# Nanobody mutations against an HPt domain-containing protein

Target, a bacterial HPt domain-containing protein: MDFQALADNLGFDLEEFKELVELFVDTGTADLNSVFSAIEEKDADKATKAVHSLKGASGNLGFMEVHQIAKKMEIDARNNRLEEISEPAKLIREKLKAISDQLNG

Starting nanobody binder, numbered sequentially rather than by an antibody scheme: QVQLAETGGGLVQPGGARTLSCAASESTSGIYRMGWYRQAPGKPRELVAEIFRSGRTNYGDSLKGRFTISRDNAANTVNLQMNNLAPEDTALYYCNARTLDPAGFGEYWGQGTQVTVSS

Computed backbone of the complex, before any changes:
Amino acid sequence: MDFQALADNLGFDLEEFKELVELFVDTGTADLNSVFSAIEEKDADKATKAVHSLKGASGNLGFMEVHQIAKKMEIDARNNRLEEISEPAKLIREKLKAISDQLNG
Amino acid sequence: QVQLAETGGGLVQPGGARTLSCAASESTSGIYRMGWYRQAPGKPRELVAEIFRSGRTNYGDSLKGRFTISRDNAANTVNLQMNNLAPEDTALYYCNARTLDPAGFGEYWGQGTQVTVSS
């Protein structure tokens, strides 16, 4: 992931963009925890809200792989297909870890 | 919507000290940057100090060494310790917050708190 290119597109210097990435990783992790909890509770509304938040934040920062996965998950959650969002949620968790590792590296 | 409430302004003697506090509303998850700006009559608003989510800080050039910004995450507040105040520090001090939430980027300002250093 090219943080400099993303920062340039949004009009942030790299240091400020990294602050936004740190926020995104933290809130995205919380959103994923809500998704997994919603699956266990069979609560489609909770899942939809958590995925919607993740979709918006990822899109705003230009993390388009995460954004596209979350977009499909939101559709599935709205249609109460909670079994369909478990594996995509795990994939996003791996992508957030990679983003976090790059932030610290 | 983030609402910011400043406290700690008032009249102070030259050489004195004062702490300003800014409390953000309950919506804290999207804030990545908070800071203090000031505006003296007839002058442009200028950065005093800012603190990022990571704890990194920046200060305005003319304020080096006299002012310290800190963040109390438990109380969701940002404090500005001002030391060795001079009449030139007389200004309206504004709290500022910048956010990112699912709807996009935001910027919020407090109403300001007056600091007046007697001449």

All structures and binding effects described here were predicted, and none were measured.

## The surface around target Leu20

The first candidate carried Phe105→Leu in CDR3, where the ring had rested against target Phe12 and Leu20. Relative to the starting design, the mutation was predicted to strengthen the association, and it was carried forward. Leucine kept both contacts. Elsewhere, binder Arg98 gained a salt bridge to target Glu16, and binder Leu100 traded target Asn60 for Phe24. The benefit may have come from these adjustments more than from leucine itself.

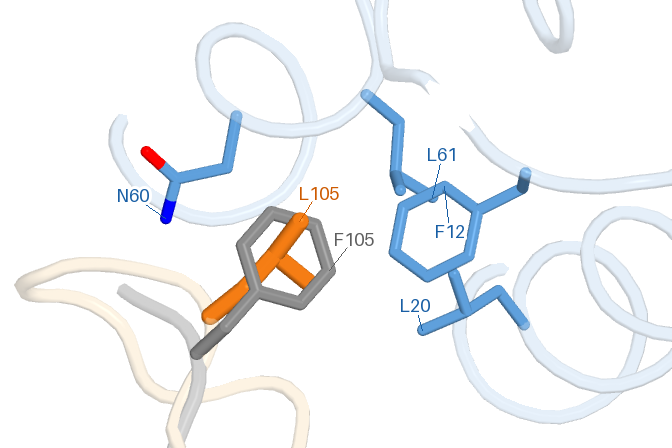
Phe105→Leu near target Phe12, Leu20, Asn60 and Leu61, with the old side chain gray, the new one orange and the target's residues blue. Here and below, any dashes link polar atoms that lie close in one sampled model; the text follows the consensus of the predictions, so the two can differ.

Tyr32→Arg + Pro102→Ala changed a CDR1 tyrosine that hydrogen-bonded to target Glu16 and lay against Leu20, along with a CDR3 proline that touched target Ser53 and made a backbone hydrogen bond to Asn60. As a result, predicted affinity decreased sharply. The binder could not be placed reliably, leaving no contacts to interpret and either mutation a possible cause.

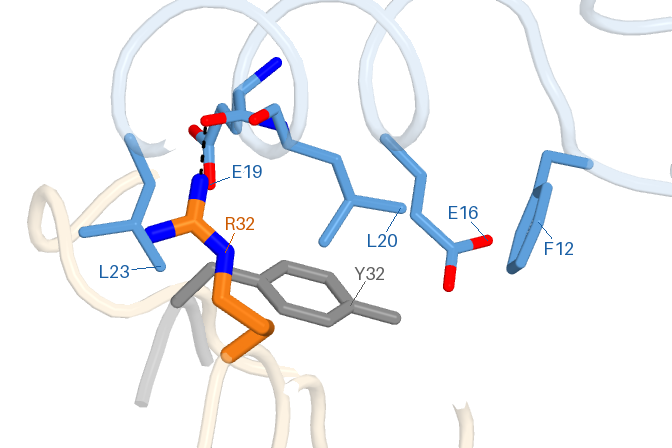
Tyr32→Arg beside target Glu16, Glu19, Leu20 and Leu23.

Ser54→Thr + Leu100→Ile came next. In CDR2, Ser54 had hydrogen-bonded to target Glu19 through both backbone and side chain, while Leu100 in CDR3 had contacted target Phe24, Ala57 and Leu61. Taking on the pair brought a large predicted loss of binding, with no dependable binding geometry. Both replacements branch close to the backbone, which may have crowded either site.

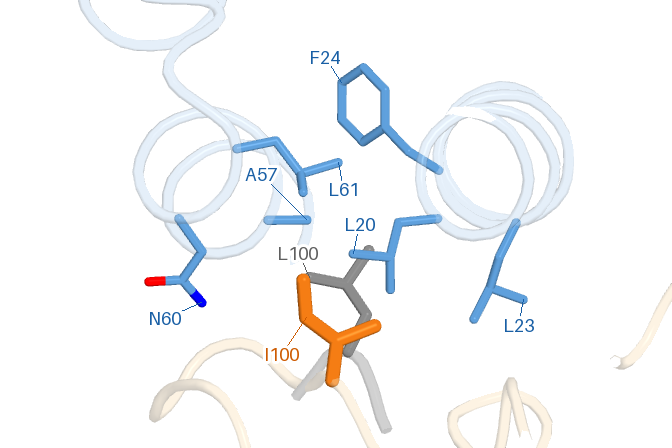
Leu100→Ile among target Leu20, Phe24, Ala57 and Leu61.

## The helix face from target Glu16 to Asp26

Arg53→Lys altered a CDR2 residue that lay along target Leu23 and formed a salt bridge with Asp26. For predicted binding, the mutation was strongly detrimental. Yet lysine kept both interactions, and binder Tyr32 added a contact with target Leu23. The contacts did not explain the loss, but positive charge alone was evidently insufficient here.

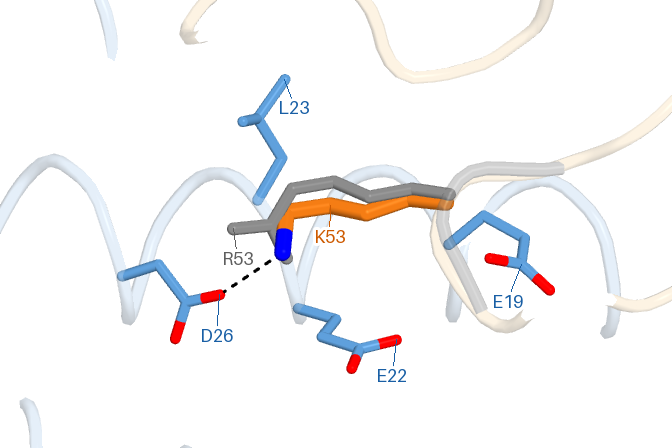
Arg53→Lys near target Glu19, Glu22, Leu23 and Asp26.

Tyr32→Ser replaced the CDR1 ring that met target Glu16 and Leu20. With it in place, the binder was predicted to underperform the running best by a wide margin, and its position on the target became uncertain. Serine retains a hydroxyl but has neither the reach nor the nonpolar surface of tyrosine, so it probably could not serve both partners.

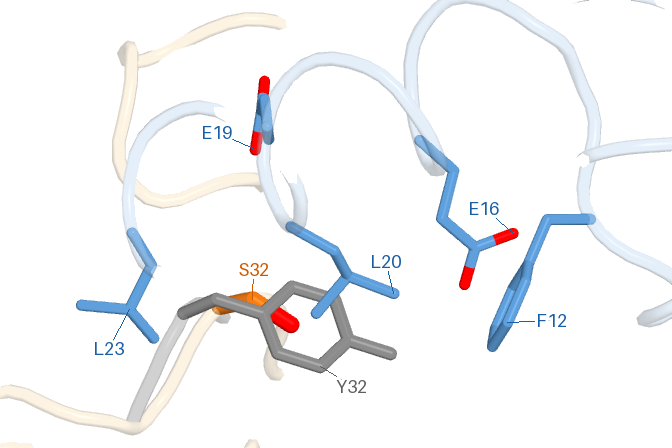
Tyr32→Ser beside target Glu16, Glu19, Leu20 and Leu23.

Gly30→Phe + Asp101→Gln combined a CDR1 position that only grazed target Leu23 with a CDR3 position whose backbone hydrogen-bonded to target Asn60. For this pair, predicted binding was lower. Phe30 remained peripheral and Gln101 preserved the backbone bond. With the contacts unchanged, the cause was unclear, although losing a flexible glycine or a charge could have affected the loops.

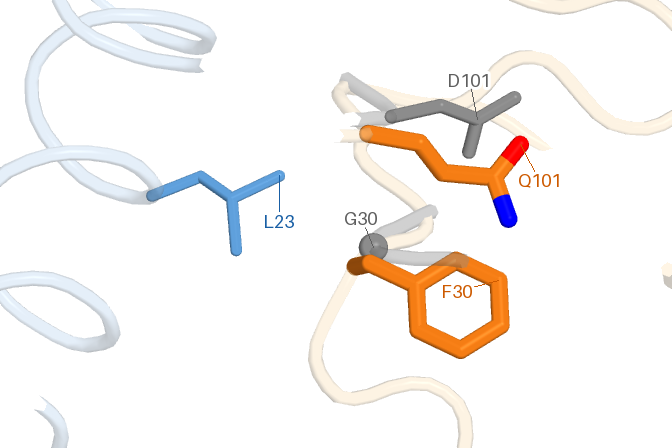
Gly30→Phe + Asp101→Gln, shown with target Leu23.

Arg53→Tyr + Leu100→Phe replaced the arginine that met target Leu23 and Asp26 and the leucine that met target Phe24, Ala57 and Leu61. Relative to the running best, the pair strengthened the modelled association, and both mutations were kept.

Tyr53 lay across target Glu22, Leu23 and Asp26, hydrogen-bonding to Asp26 and, through its backbone, to Glu19. Phe100 left target Phe24 but spanned Leu20, Leu23, Ala57, Asn60 and Leu61. Binder Pro102 also reached target Gly56, while binder Leu105 lost target Leu20. Broader coverage of the helices by the two rings probably outweighed the lost salt bridge, though their contributions could not be separated.

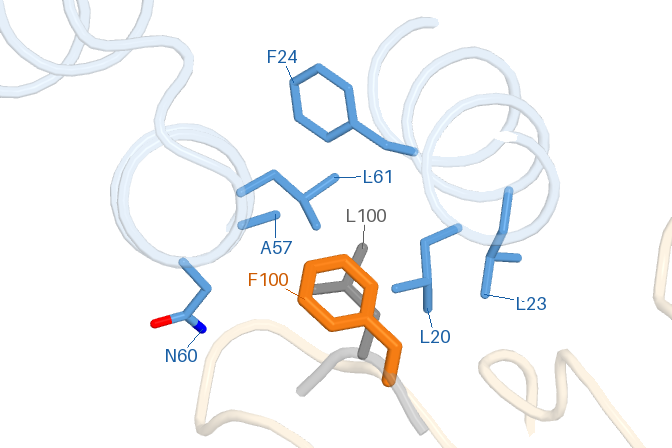
Leu100→Phe among target Leu20, Leu23, Phe24, Ala57, Asn60 and Leu61.

Tyr53→Met + Pro102→Ile exchanged that tyrosine, with its hydrogen bonds to target Glu19 and Asp26, and the proline beside target Ser53, Gly56 and Asn60. Expected affinity decreased steeply as a result, and no trustworthy complex emerged. Methionine lacks a hydroxyl for target Asp26, and branched isoleucine may have fitted poorly against the helix. Either could have been responsible.

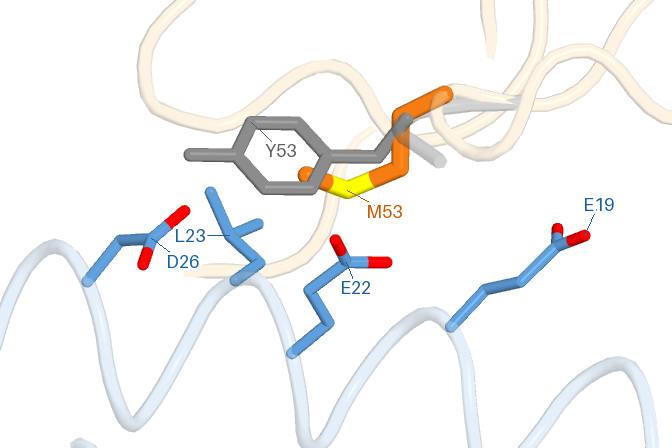
Tyr53→Met near target Glu19, Glu22, Leu23 and Asp26.

Ser54→Thr + Arg56→Ser changed two CDR2 partners of target Glu19, which had held it by hydrogen bonds and a salt bridge, respectively. The result was a large predicted loss of binding. Thr54 kept the hydrogen bonds and pressed against target Glu19 and Glu22, but Ser56 scarcely reached Glu19, and binder Tyr53 lost its backbone bond to it. Weaker coordination of this carboxylate was a plausible cause, with neither mutation tested alone.

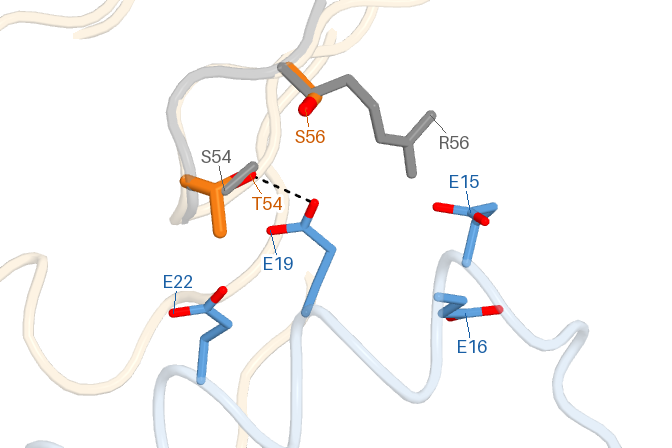
Ser54→Thr + Arg56→Ser near target Glu15, Glu16, Glu19 and Glu22.

## The acidic residues and the target Ser53–Asn60 helix

Tyr32→Ile + Pro102→Trp altered the binder's contacts with target Glu16 and Leu20 on one helix and Ser53, Gly56 and Asn60 on another. As far as modelled binding went, the pair was detrimental. Trp102 kept the proline's contacts and added target His52, whereas Ile32 held only Leu20. Losing the Glu16 interaction may have outweighed any gain from tryptophan, whose own effect remained unknown.

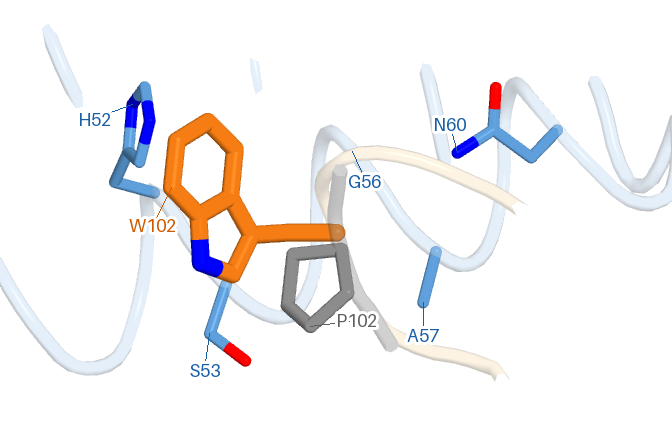
Pro102→Trp against target His52, Ser53, Gly56 and Asn60.

Tyr32→Asp + Ser54→Ile replaced the binder's hydrogen-bonding partners for target Glu16 and Glu19, respectively. With these in place, the binder fell far below the running best in predicted binding and had no well-defined placement. Aspartate would bring negative charge to an acidic surface, and isoleucine has no hydroxyl to offer a glutamate, so both were plausible liabilities.

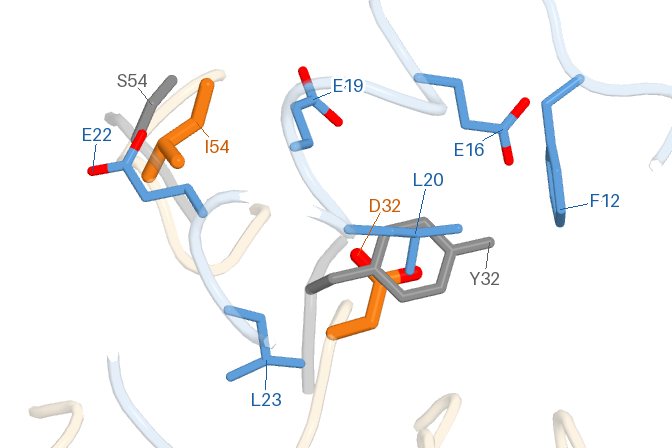
Tyr32→Asp + Ser54→Ile near target Glu16, Glu19, Leu20 and Glu22.

Tyr53→Trp enlarged the ring that covered target Glu22, Leu23 and Asp26. For this mutation, predicted binding was lower. Tryptophan covered the same residues, and binder Leu105 regained target Leu20, but the hydrogen bonds from position 53 to target Glu19 and Asp26 disappeared. This suggested that tyrosine's hydroxyl and fit mattered beyond its aromatic surface.

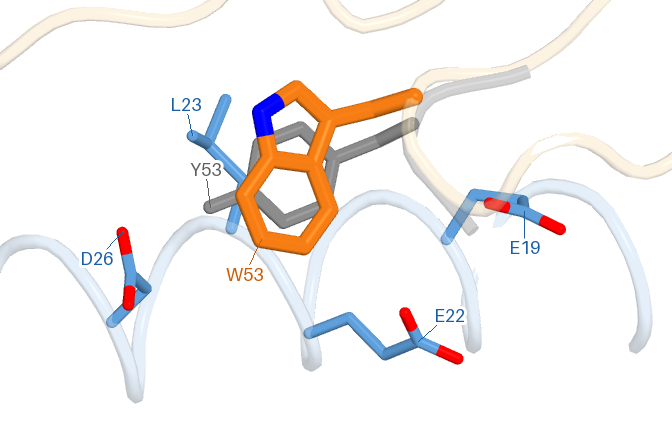
Tyr53→Trp near target Glu19, Glu22, Leu23 and Asp26.

Arg98→Gln neutralized the CDR3 residue that formed a salt bridge with target Glu16. Relative to the running best, it weakened the predicted association. Glutamine made only a glancing contact with Glu16, and binder Phe100 lost target Leu23. The long, charged arginine probably both complemented the acid and helped position CDR3.

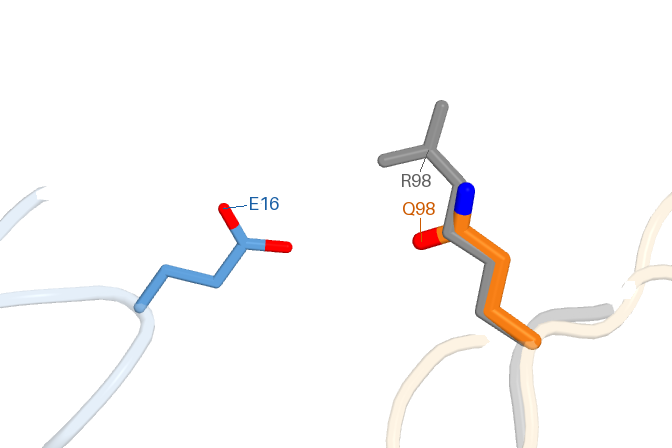
Arg98→Gln beside target Glu16.

## CDR3 between target Phe12 and Asn60

Phe100→Tyr + Leu105→His introduced polar groups where the binder had met target Leu20, Leu23, Ala57, Asn60 and Leu61 through position 100, and Phe12 through position 105. Computed affinity decreased as a result.

Tyr100 left target Leu23 and Ala57, reached Leu10 and Phe12, and hydrogen-bonded to the Asn60 backbone. His105 had no stable partner. Binder Asp101 lost its bond to target Asn60 and binder Pro102 left target Ser53 and Gly56, although binder Tyr32 gained target Glu19. The polar groups, singly or together, appeared to have shifted CDR3 on this largely nonpolar patch.

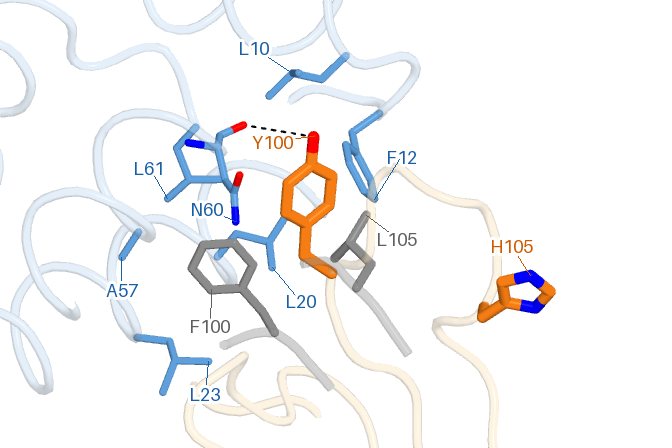
Phe100→Tyr + Leu105→His near target Leu10, Phe12, Leu20, Asn60 and Leu61.

Pro102→Tyr + Leu105→Phe replaced the proline at target Ser53, Gly56 and Asn60 and the leucine at target Phe12. Taking on both gave a large predicted improvement in binding, and this candidate became the running best.

Tyr102 retained the proline's contacts and extended to target His52, probably helped by the room that Gly56 leaves for a flat ring. Phe105 reached target Phe12, Leu20 and Leu61. Leucine had been preferred at position 105 in the starting design, so the best residue there may depend on its neighbors, or Tyr102 may have supplied most of the gain.

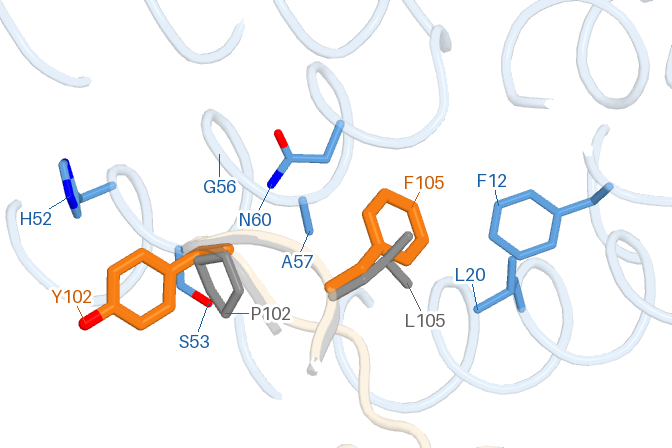
Pro102→Tyr + Leu105→Phe near target Phe12, Leu20, His52, Ser53, Gly56 and Asn60.

## CDR2 around target Glu19

Ser54→Phe exchanged the small residue that hydrogen-bonded to target Glu19 for a bulky ring. For predicted binding, this was strongly detrimental. Phe54 lay against target Glu22 and Asp26 without bonding to Glu19, and binder Tyr53 lost both its Glu19 backbone bond and its Glu22 contact. The ring probably displaced a turn that needed a small polar side chain.

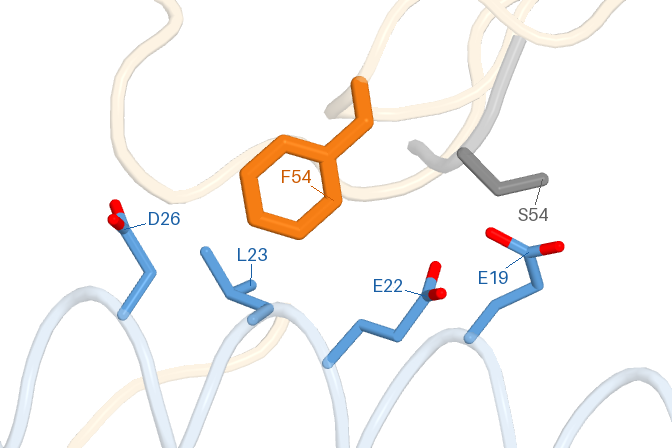
Ser54→Phe near target Glu19, Glu22, Leu23 and Asp26.

Phe52→Arg + Tyr102→Phe changed a CDR2 ring resting on target Glu19 and the CDR3 ring at target His52, Ser53, Gly56 and Asn60. With both in place, the binder was predicted to underperform the running best substantially. Each new residue kept its predecessor's contacts, but Arg52 formed no salt bridge, and binder Tyr53 lost its backbone bond to target Glu19. A disturbed CDR2 was one explanation, though the missing hydroxyl at position 102 could also have mattered.

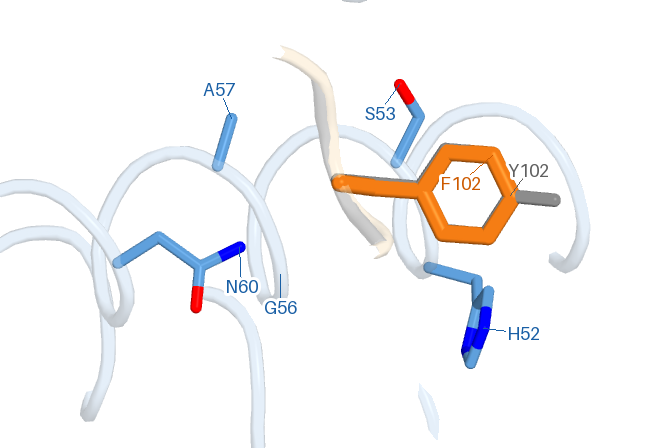
Tyr102→Phe against target His52, Ser53, Gly56 and Asn60.

Tyr53→Asn shortened the residue that spanned target Glu19, Glu22, Leu23 and Asp26. For this candidate, predicted binding was lower. Asparagine merely brushed Glu19. Binder Phe52 gained a contact with target Glu16, but binder Arg33 lost its salt bridge to that residue. A short polar side chain apparently could not replace the ring's coverage or its reach to Asp26.

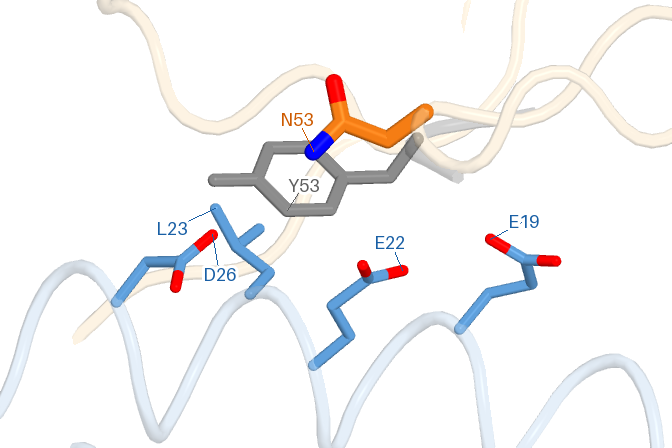
Tyr53→Asn near target Glu19, Glu22, Leu23 and Asp26.

## What the target favors

The best design overall differed from the start by Arg53→Tyr + Leu100→Phe + Pro102→Tyr, with position 105 returned to phenylalanine. It was predicted to bind far better than the starting nanobody, and its interface was modelled with confidence.

Its sequence was: QVQLAETGGGLVQPGGARTLSCAASESTSGIYRMGWYRQAPGKPRELVAEIFYSGRTNYGDSLKGRFTISRDNAANTVNLQMNNLAPEDTALYYCNARTFDYAGFGEYWGQGTQVTVSS

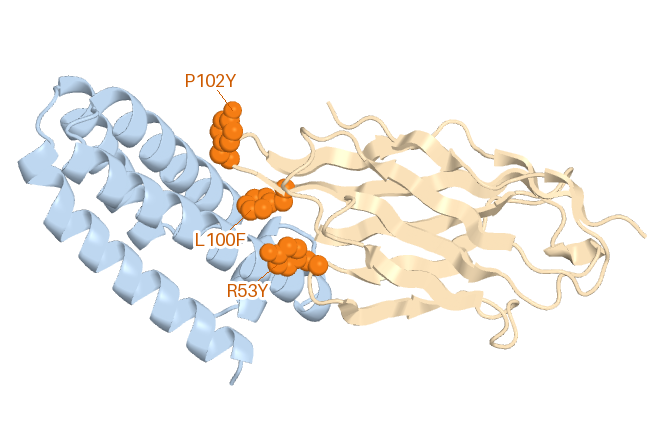
The whole final complex, with the target pale blue, the binder pale orange and the side chains that differ from the start as orange spheres.

The predictions favored positive charges and hydrogen-bond donors facing the target's acidic helix. Binder Tyr32, Arg33 and Arg98 engaged target Glu16, while binder Phe52, Ser54, Arg56 and the Tyr53 backbone surrounded target Glu19. Position 53 was best served by tyrosine, which both covered target Leu23 and hydrogen-bonded to Asp26.

In CDR3, they favored nonpolar side chains at positions 100 and 105, with phenylalanines covering target Phe12, Leu20, Leu23, Ala57 and Leu61 in the best design. Binder Tyr102 lay over target His52, Ser53 and Gly56, and the backbone at positions 101 and 102 bonded to target Asn60. The support for these CDR3 rings came from paired mutations.

The predictions argued against replacing binder Tyr32, enlarging Ser54, neutralizing Arg98, or using lysine, tryptophan or asparagine at position 53. Less certainly, because other mutations accompanied them, they also disfavored removing binder Arg56, placing arginine at position 52, and adding polar groups at positions 100 and 105.